# Mutating a nanobody against a bacterial helix-turn-helix protein

The starting design is a 119-residue nanobody (VHH) with no reliably predicted position on its target, a bacterial DNA-binding helix-turn-helix (HTH) domain-containing protein. All structures and outcomes here are computed, and none has been confirmed by experiment.

Target: MLAEGRSGISSGPLDDIPAMDTVISDHIRRVLGFTKGRVHGKCGAADILRMNPSTLRYRMDKLGLTYGKNYRK

Starting design: QVKLEESGGGLVQAGRSLRLSCAASEHLSSILLMGWFRQAPGKERESVAVIRIGDGSTSYADSVKGRFTISRDNAKKTLYLQMNSLKPEDTAVYYCAALARPPYSPPSWGQGTQVTVSS

Here is the predicted structure of the unmutated complex.
């Protein structure tokens, strides 16, 4: 009978090489959670990410992320 | 998951000052971003001030710029909001928020502390 392991230290997210769009989406999503979906203005997601709000919205649209008044939090 | 506990709210006359504190359950080096938000009755929660823990850079809402100062004390694992020249319009529940470093976790929020500014 084989005792297949759990290992002490196993793979986690840091051991994978995720796609660039996955990394970018996660990064933006975390900041949107912090701002409750707000994109523009001081302390908004674009300000925090040091990005132009229009550029950030474009990237979010391409990535399928919800923001602004459609954000559910 | 970082736990956050706000304190320092209360009733204060316009023109006076108040300092809010936010105690974190973890050392601030494990946190990327901290901030203060506020919500007045019948209004949406709004950002007040944000600090990037790594480089100490800050952003302030226009309505509080020049009057409020966000700061931290790493040894005490505490975030502060110094609120000067308070106005009745600053009346709200104030919330502390934090975004931890990876491995990923969602933003953490405190329960809030009430600030009431009387005219």
């Amino acid at each position: 009978m084989l005792a297949e392991g759990r290992s002490g230290i196993s793979s986690g997210p840091l051991d994978d090489i995720p796609a660039m769009d996955t990394v970018i989406s996660d990064h933006i999503r975390r900041v949107l959670g912090f701002t409750k979906g707000r994109v523009h203005g001081k302390c908004g997601a674009a300000d925090i990410l040091r990005m132009n709000p229009s550029t950030l919205r474009y990237r979010m649209d391409k990535l399928g992320l919800t923001y602004g008044k459609n954000y559910r939090k | 998951q970082v736990k956050l506990e706000e304190s320092g709210g209360g009733l204060v006359q316009a023109g006076r000052s108040l300092r809010l504190s936010c105690a974190a359950s973890e050392h601030l080096s494990s946190i990327l971003l901290m901030g203060w938000f506020r919500q007045a009755p019948g209004k949406e929660r709004e950002s007040v001030a944000v600090i990037r823990i790594g480089d100490g850079s800050t952003s302030y809402a226009d309505s509080v710029k020049g009057r409020f100062t966000i700061s931290r004390d790493n040894a005490k694992k505490t975030l502060y909001l110094q609120m000067n020249s308070l106005k009745p319009e600053d009346t709200a529940v104030y919330y502390c928020a934090a975004l931890a470093r990876p491995p990923y976790s969602p933003p953490s929020w405190g329960q809030g502390t009430q600030v009431t500014v009387s005219s």

Residues are numbered sequentially along each chain, not by an antibody scheme. Each mutant is made from the best design so far and compared with it.

## 1. Leu32Ile

True or false: Leu32Ile, in CDR1, is predicted to outperform the starting design in binding. False, the two roughly tie. The side chain stays hydrophobic and only moves its branch point, and the nanobody's placement remains uncertain.

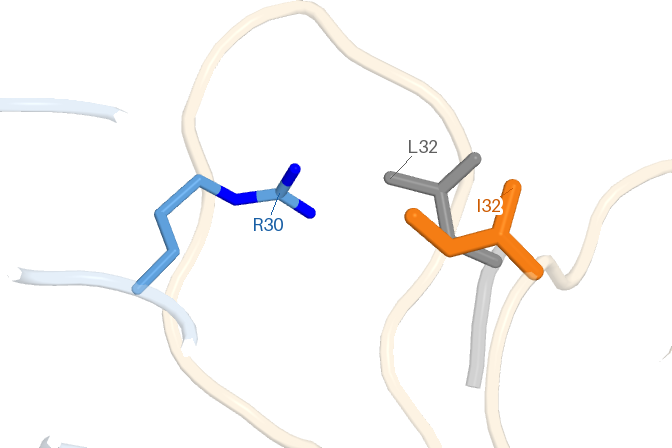
Leu32Ile with target Arg30, showing the old side chain in gray, the new one in orange and target residues in blue. These views use one predicted model apiece and draw its polar contacts as dashes; the discussion ignores those that don't recur across predictions.

## 2. Gly35Ile

What is Gly35Ile, at the end of CDR1, likely to do to binding? Likely diminish it. Neither version docks reliably, so contacts offer no explanation, though a branched side chain may not fit where glycine has none.

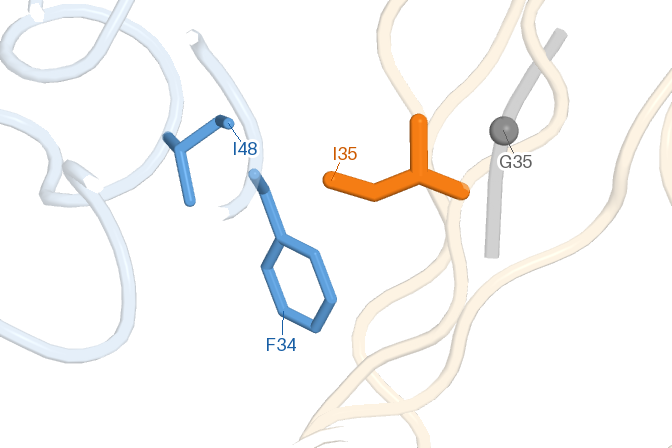
Gly35Ile with target Phe34 and Ile48.

## 3. Leu99Arg

Is Leu99Arg, in CDR3, a predicted gain in affinity? No, modelled affinity falls. A hydrophobic side chain becomes longer and positively charged. Either feature could be responsible, but there is no trustworthy pose to check.

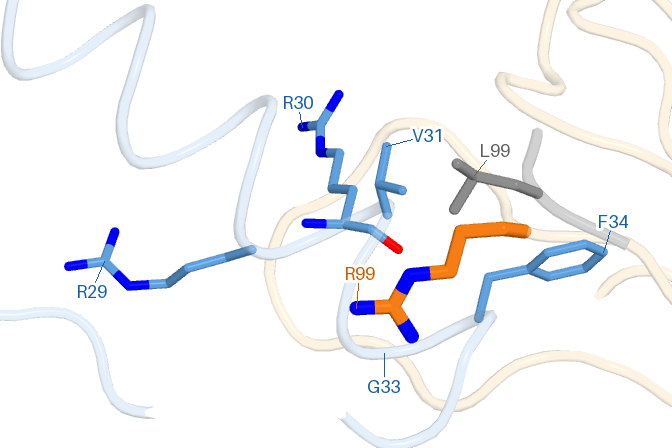
Leu99Arg with target Arg29, Arg30, Val31, Gly33 and Phe34.

## 4. Asp55Ser

True or false: the CDR2 mutant Asp55Ser is expected to bind better. False, it comes out about level. Removing the negative charge leaves the complex as poorly defined as before.

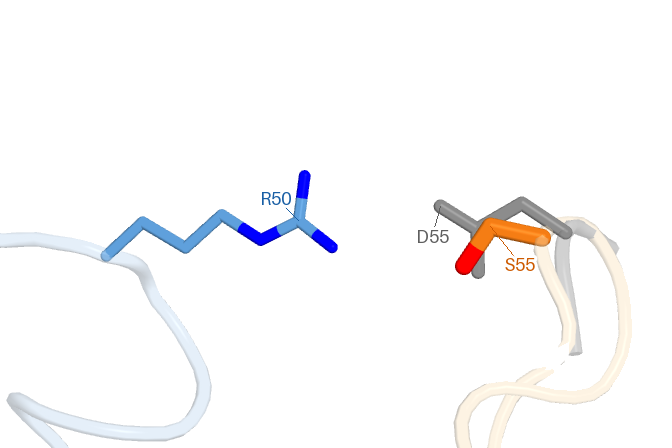
Asp55Ser with target Arg50.

## 5. Arg52Met

What is Arg52Met, in CDR2, likely to do to binding? Likely very little. Methionine keeps a long, flexible side chain and drops the positive charge, but no dependable interface emerges.

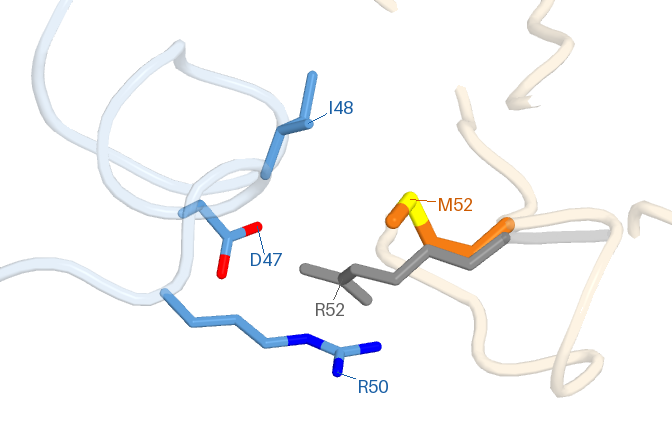
Arg52Met with target Asp47, Ile48 and Arg50.

## 6. Ser59Phe

Does Ser59Phe, in CDR2, raise predicted affinity? No, it is essentially unchanged. An aromatic ring offers much more hydrophobic surface than serine, yet the nanobody still finds no clear position.

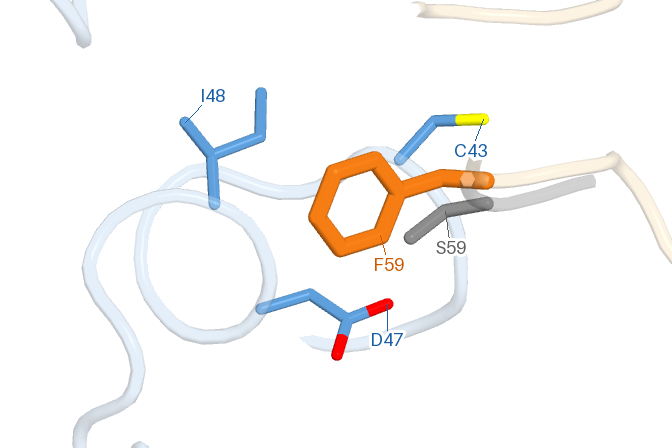
Ser59Phe with target Cys43, Asp47 and Ile48.

## 7. Ala100Lys

True or false: Ala100Lys, in CDR3, beats the starting design in modelled binding. False, they are about even. The added length and charge bring no evident benefit or cost, and docking stays unresolved.

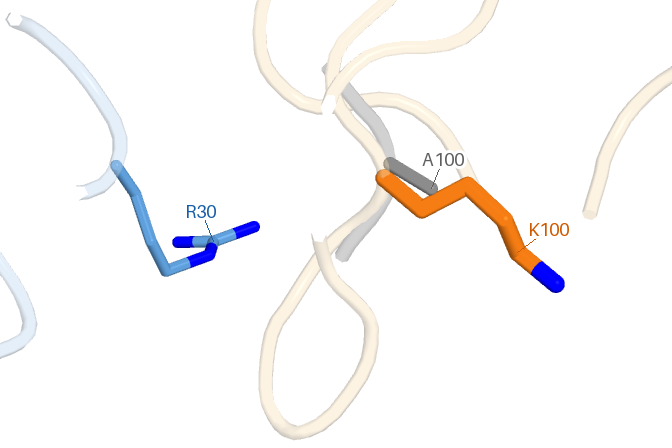
Ala100Lys with target Arg30.

## 8. Ser59Thr

How is Ser59Thr, in CDR2, likely to affect binding? Hardly at all. Threonine keeps the hydroxyl and adds a methyl group, which does not settle the pose.

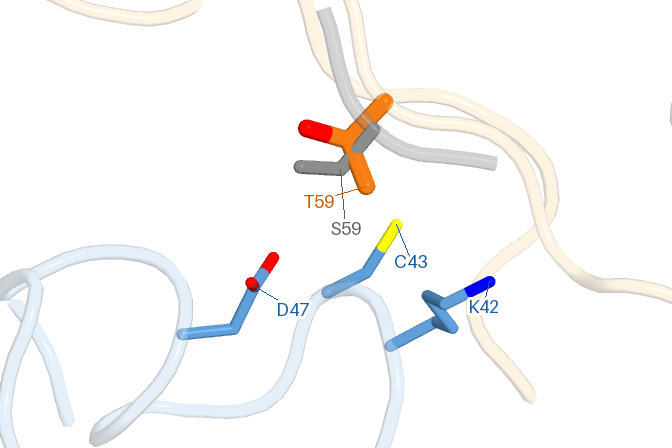
Ser59Thr with target Lys42, Cys43 and Asp47.

## 9. Leu99Tyr

Is Leu99Tyr, in CDR3, an affinity-raising mutation? No, predicted affinity drops. No contacts can be trusted, but tyrosine and arginine are both larger than leucine and more polar, so size or polarity may be the shared problem.

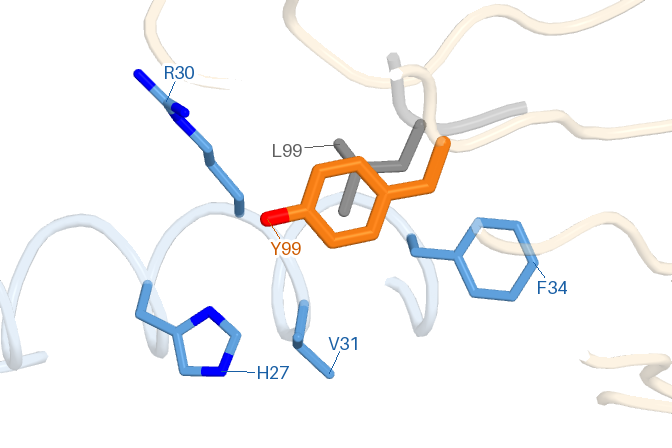
Leu99Tyr with target His27, Arg30, Val31 and Phe34.

## 10. Gly35Gln

True or false: Gly35Gln, in CDR1, is computed to bind more strongly. False, it underperforms, and its placement is again uncertain. A polar and a hydrophobic replacement both lose to glycine, which suggests a lack of room.

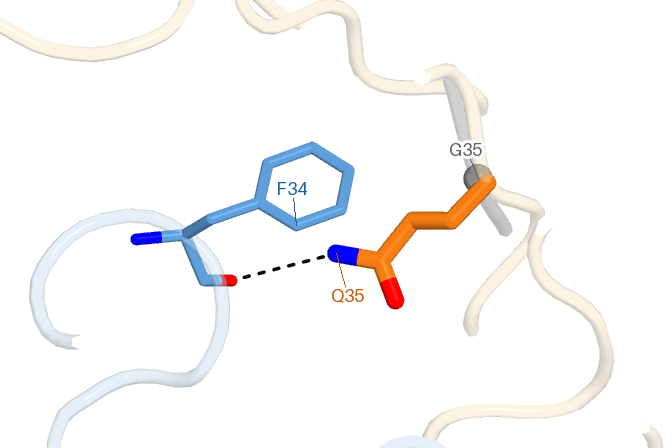
Gly35Gln with target Phe34.

## 11. Leu99Val

What is Leu99Val, in CDR3, likely to do to binding? Likely enhance it. The nanobody now takes a well-defined position, with Val99 resting against Arg30 and Phe34 on a target helix.

Valine is hydrophobic and shorter than leucine. Together with the arginine and tyrosine results, this suggests that a compact side chain lets the loop approach the helix closely. The mutation is carried forward.

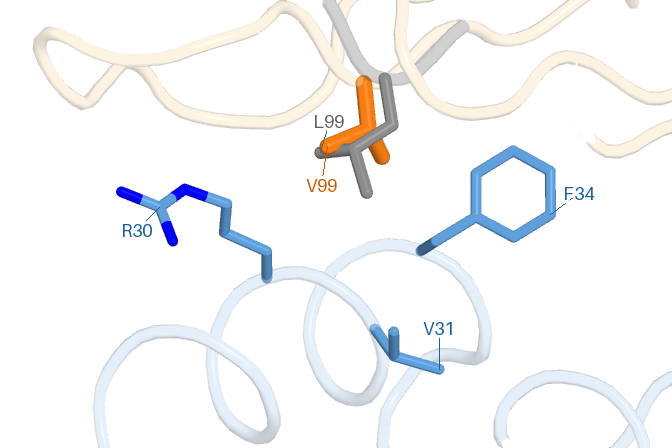
Leu99Val with target Arg30, Val31 and Phe34.

## 12. Asp55Thr

Does Asp55Thr, in CDR2, improve predicted affinity? No, it reduces it. In the best design so far, Asp55 forms a salt bridge with Arg50 in a target loop. Neutral threonine cannot supply that charge pairing, and the pose becomes uncertain again.

Serine probably cost little here because the starting design had no settled interface to lose.

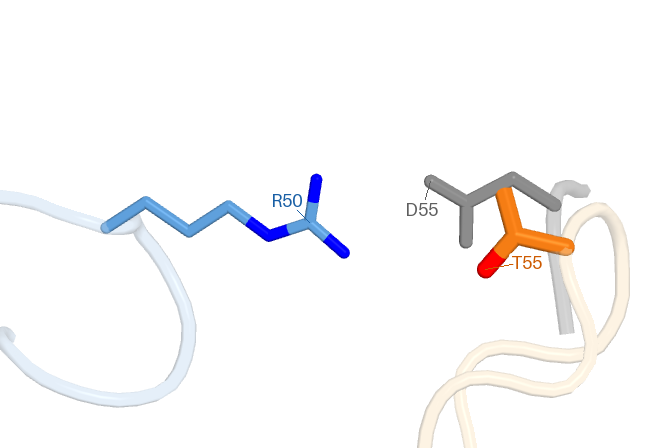
Asp55Thr with target Arg50.

## 13. Ser59Leu

True or false: Ser59Leu, in CDR2, is predicted to outperform the best design so far. True, it does. Ser59 hydrogen-bonds to target Asp47, whereas Leu59 lies against the target's Cys43, Asp47 and Ile48. Covering this partly hydrophobic patch appears to be worth more than the hydrogen bond.

Phenylalanine and threonine make little difference here, but both were tested without Val99, so they do not show that leucine is uniquely suited. Leu59 joins Val99.

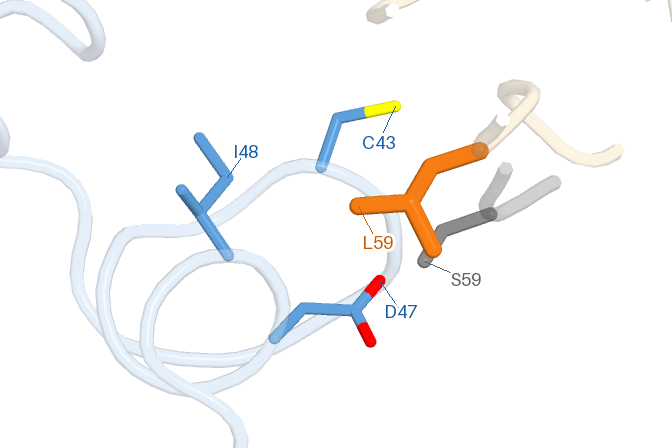
Ser59Leu with target Cys43, Asp47 and Ile48.

## 14. Arg52His

What is Arg52His, in CDR2, likely to do to binding? Likely weaken it. Arg52 hydrogen-bonds to the backbone of target Asp47 and Ile48 and packs against Ile48 and Arg50, despite sharing the latter's charge.

Histidine keeps the packing and the Ile48 bond, and replaces the charge repulsion with a hydrogen bond to Arg50. However, the Asp47 bond disappears, and the nanobody's Leu59 loses touch with target Cys43. Arginine's reach seems to outweigh its awkward charge once the nanobody is docked, a condition that methionine's earlier tie does not test.

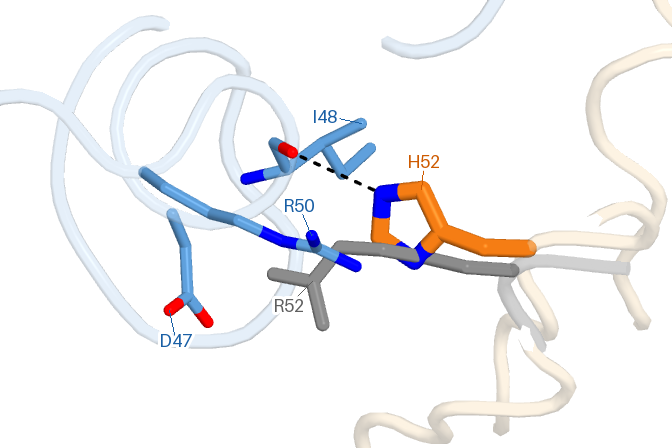
Arg52His with target Asp47, Ile48 and Arg50.

## 15. Ala97Trp

Is Ala97Trp, at the base of CDR3, a predicted gain in affinity? No, it is a large loss. Ala97 sits against target Phe34, and with tryptophan the nanobody no longer docks reliably. The bulky indole probably fills space that the target's ring needs.

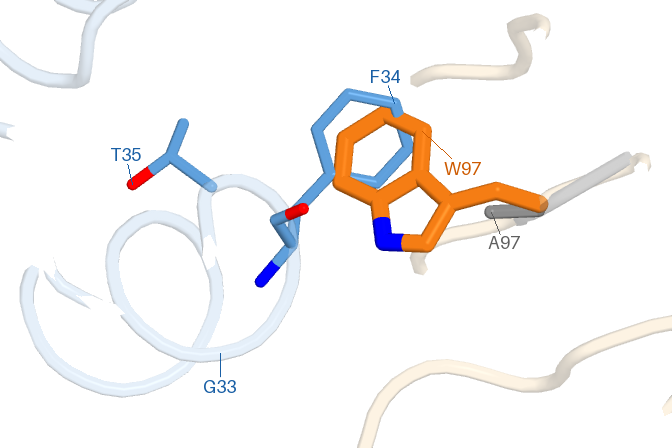
Ala97Trp, laid onto the earlier design's pose, with target Gly33, Phe34 and Thr35.

## 16. Pro102Arg

True or false: Pro102Arg, in CDR3, improves modelled binding. True, and by a wide margin. Pro102 only packs against target Arg30, while Arg102 hydrogen-bonds to it through its backbone. The backbones of nanobody Ala100 and Arg101 now do the same, and Tyr104 gains contact with target Thr22.

Because the new bonds come from the main chain, the likely cause is a loop that can reshape once proline's ring is gone. Whether arginine itself is needed remains untested. The mutation is kept alongside Val99 and Leu59.

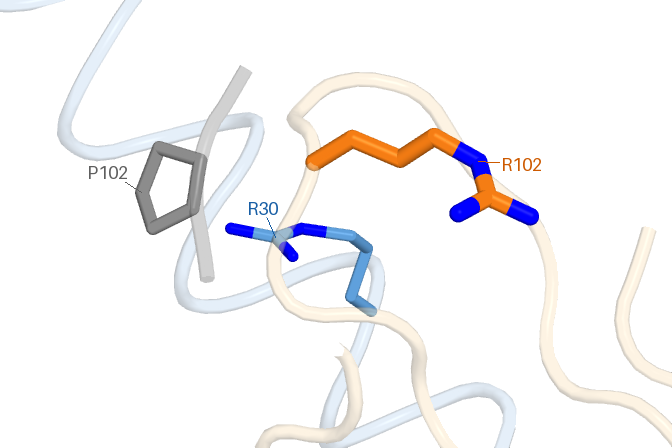
Pro102Arg with target Arg30.

## 17. Pro103Asp

What is Pro103Asp, in CDR3, likely to do to binding? Likely diminish it sharply. Pro103 only grazes target Asp26 and Arg30. Asp103 gains a backbone hydrogen bond to Arg30, and nanobody Tyr104 picks up packing on that residue too.

In exchange, Arg102 loses its bond to Arg30, and Tyr104 loses both its packing on target Thr22 and its backbone bond to Asp26. This proline probably holds the loop in shape, and an added negative charge near Asp26 may also hurt.

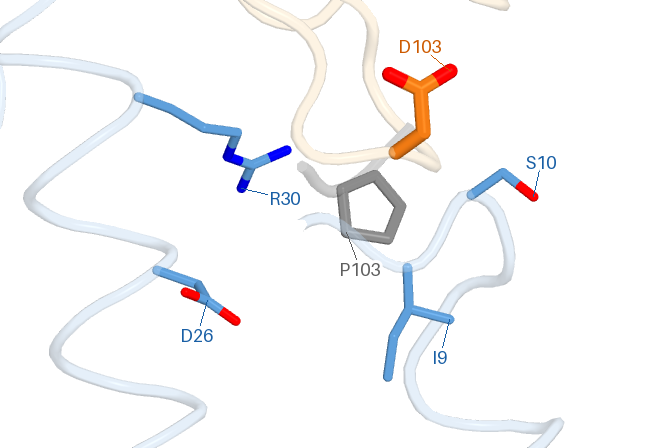
Pro103Asp with target Ile9, Ser10, Asp26 and Arg30.

## The resulting design

The best design overall is Ser59Leu/Leu99Val/Pro102Arg. It is predicted to bind far better than the starting design, and its interface is modelled with confidence.

Final design: QVKLEESGGGLVQAGRSLRLSCAASEHLSSILLMGWFRQAPGKERESVAVIRIGDGSTLYADSVKGRFTISRDNAKKTLYLQMNSLKPEDTAVYYCAAVARRPYSPPSWGQGTQVTVSS

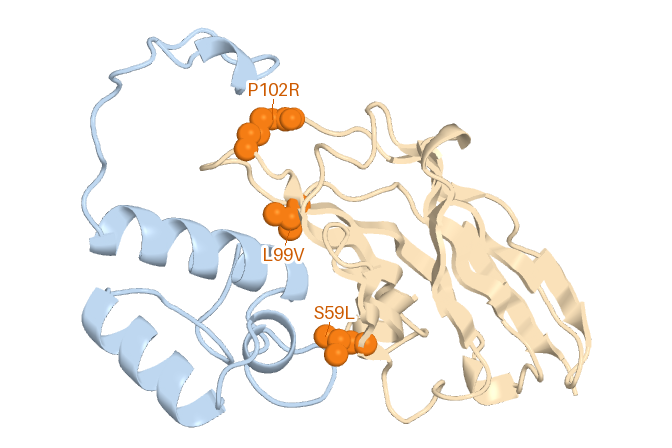
The final complex, with the target in pale blue, the nanobody in pale orange and the side chains that differ from the start as orange spheres.

## What this target wants from a binder

The predictions favor a close hydrophobic fit around target Phe34, provided by the nanobody's Leu33, Phe37, Val50, Ala97, Val99 and Pro107. Position 97 does best small, 99 compact and nonpolar, and 35 left as glycine.

At target Arg30, they favor hydrogen bonds from the backbone of nanobody residues 100 to 102. That arrangement appears with arginine replacing proline at 102 and with Pro103 retained, while Tyr104 reaches target Thr22 and Asp26.

In CDR2, they favor hydrophobic leucine at 59 over the target's Cys43, Asp47 and Ile48, a long hydrogen-bond donor such as arginine at 52 for the target backbone, and a negative charge at 55 facing target Arg50.

The changes they disfavor are added bulk at 35, 97 or 99, histidine at 52, loss of the salt bridge at 55 and aspartate at 103.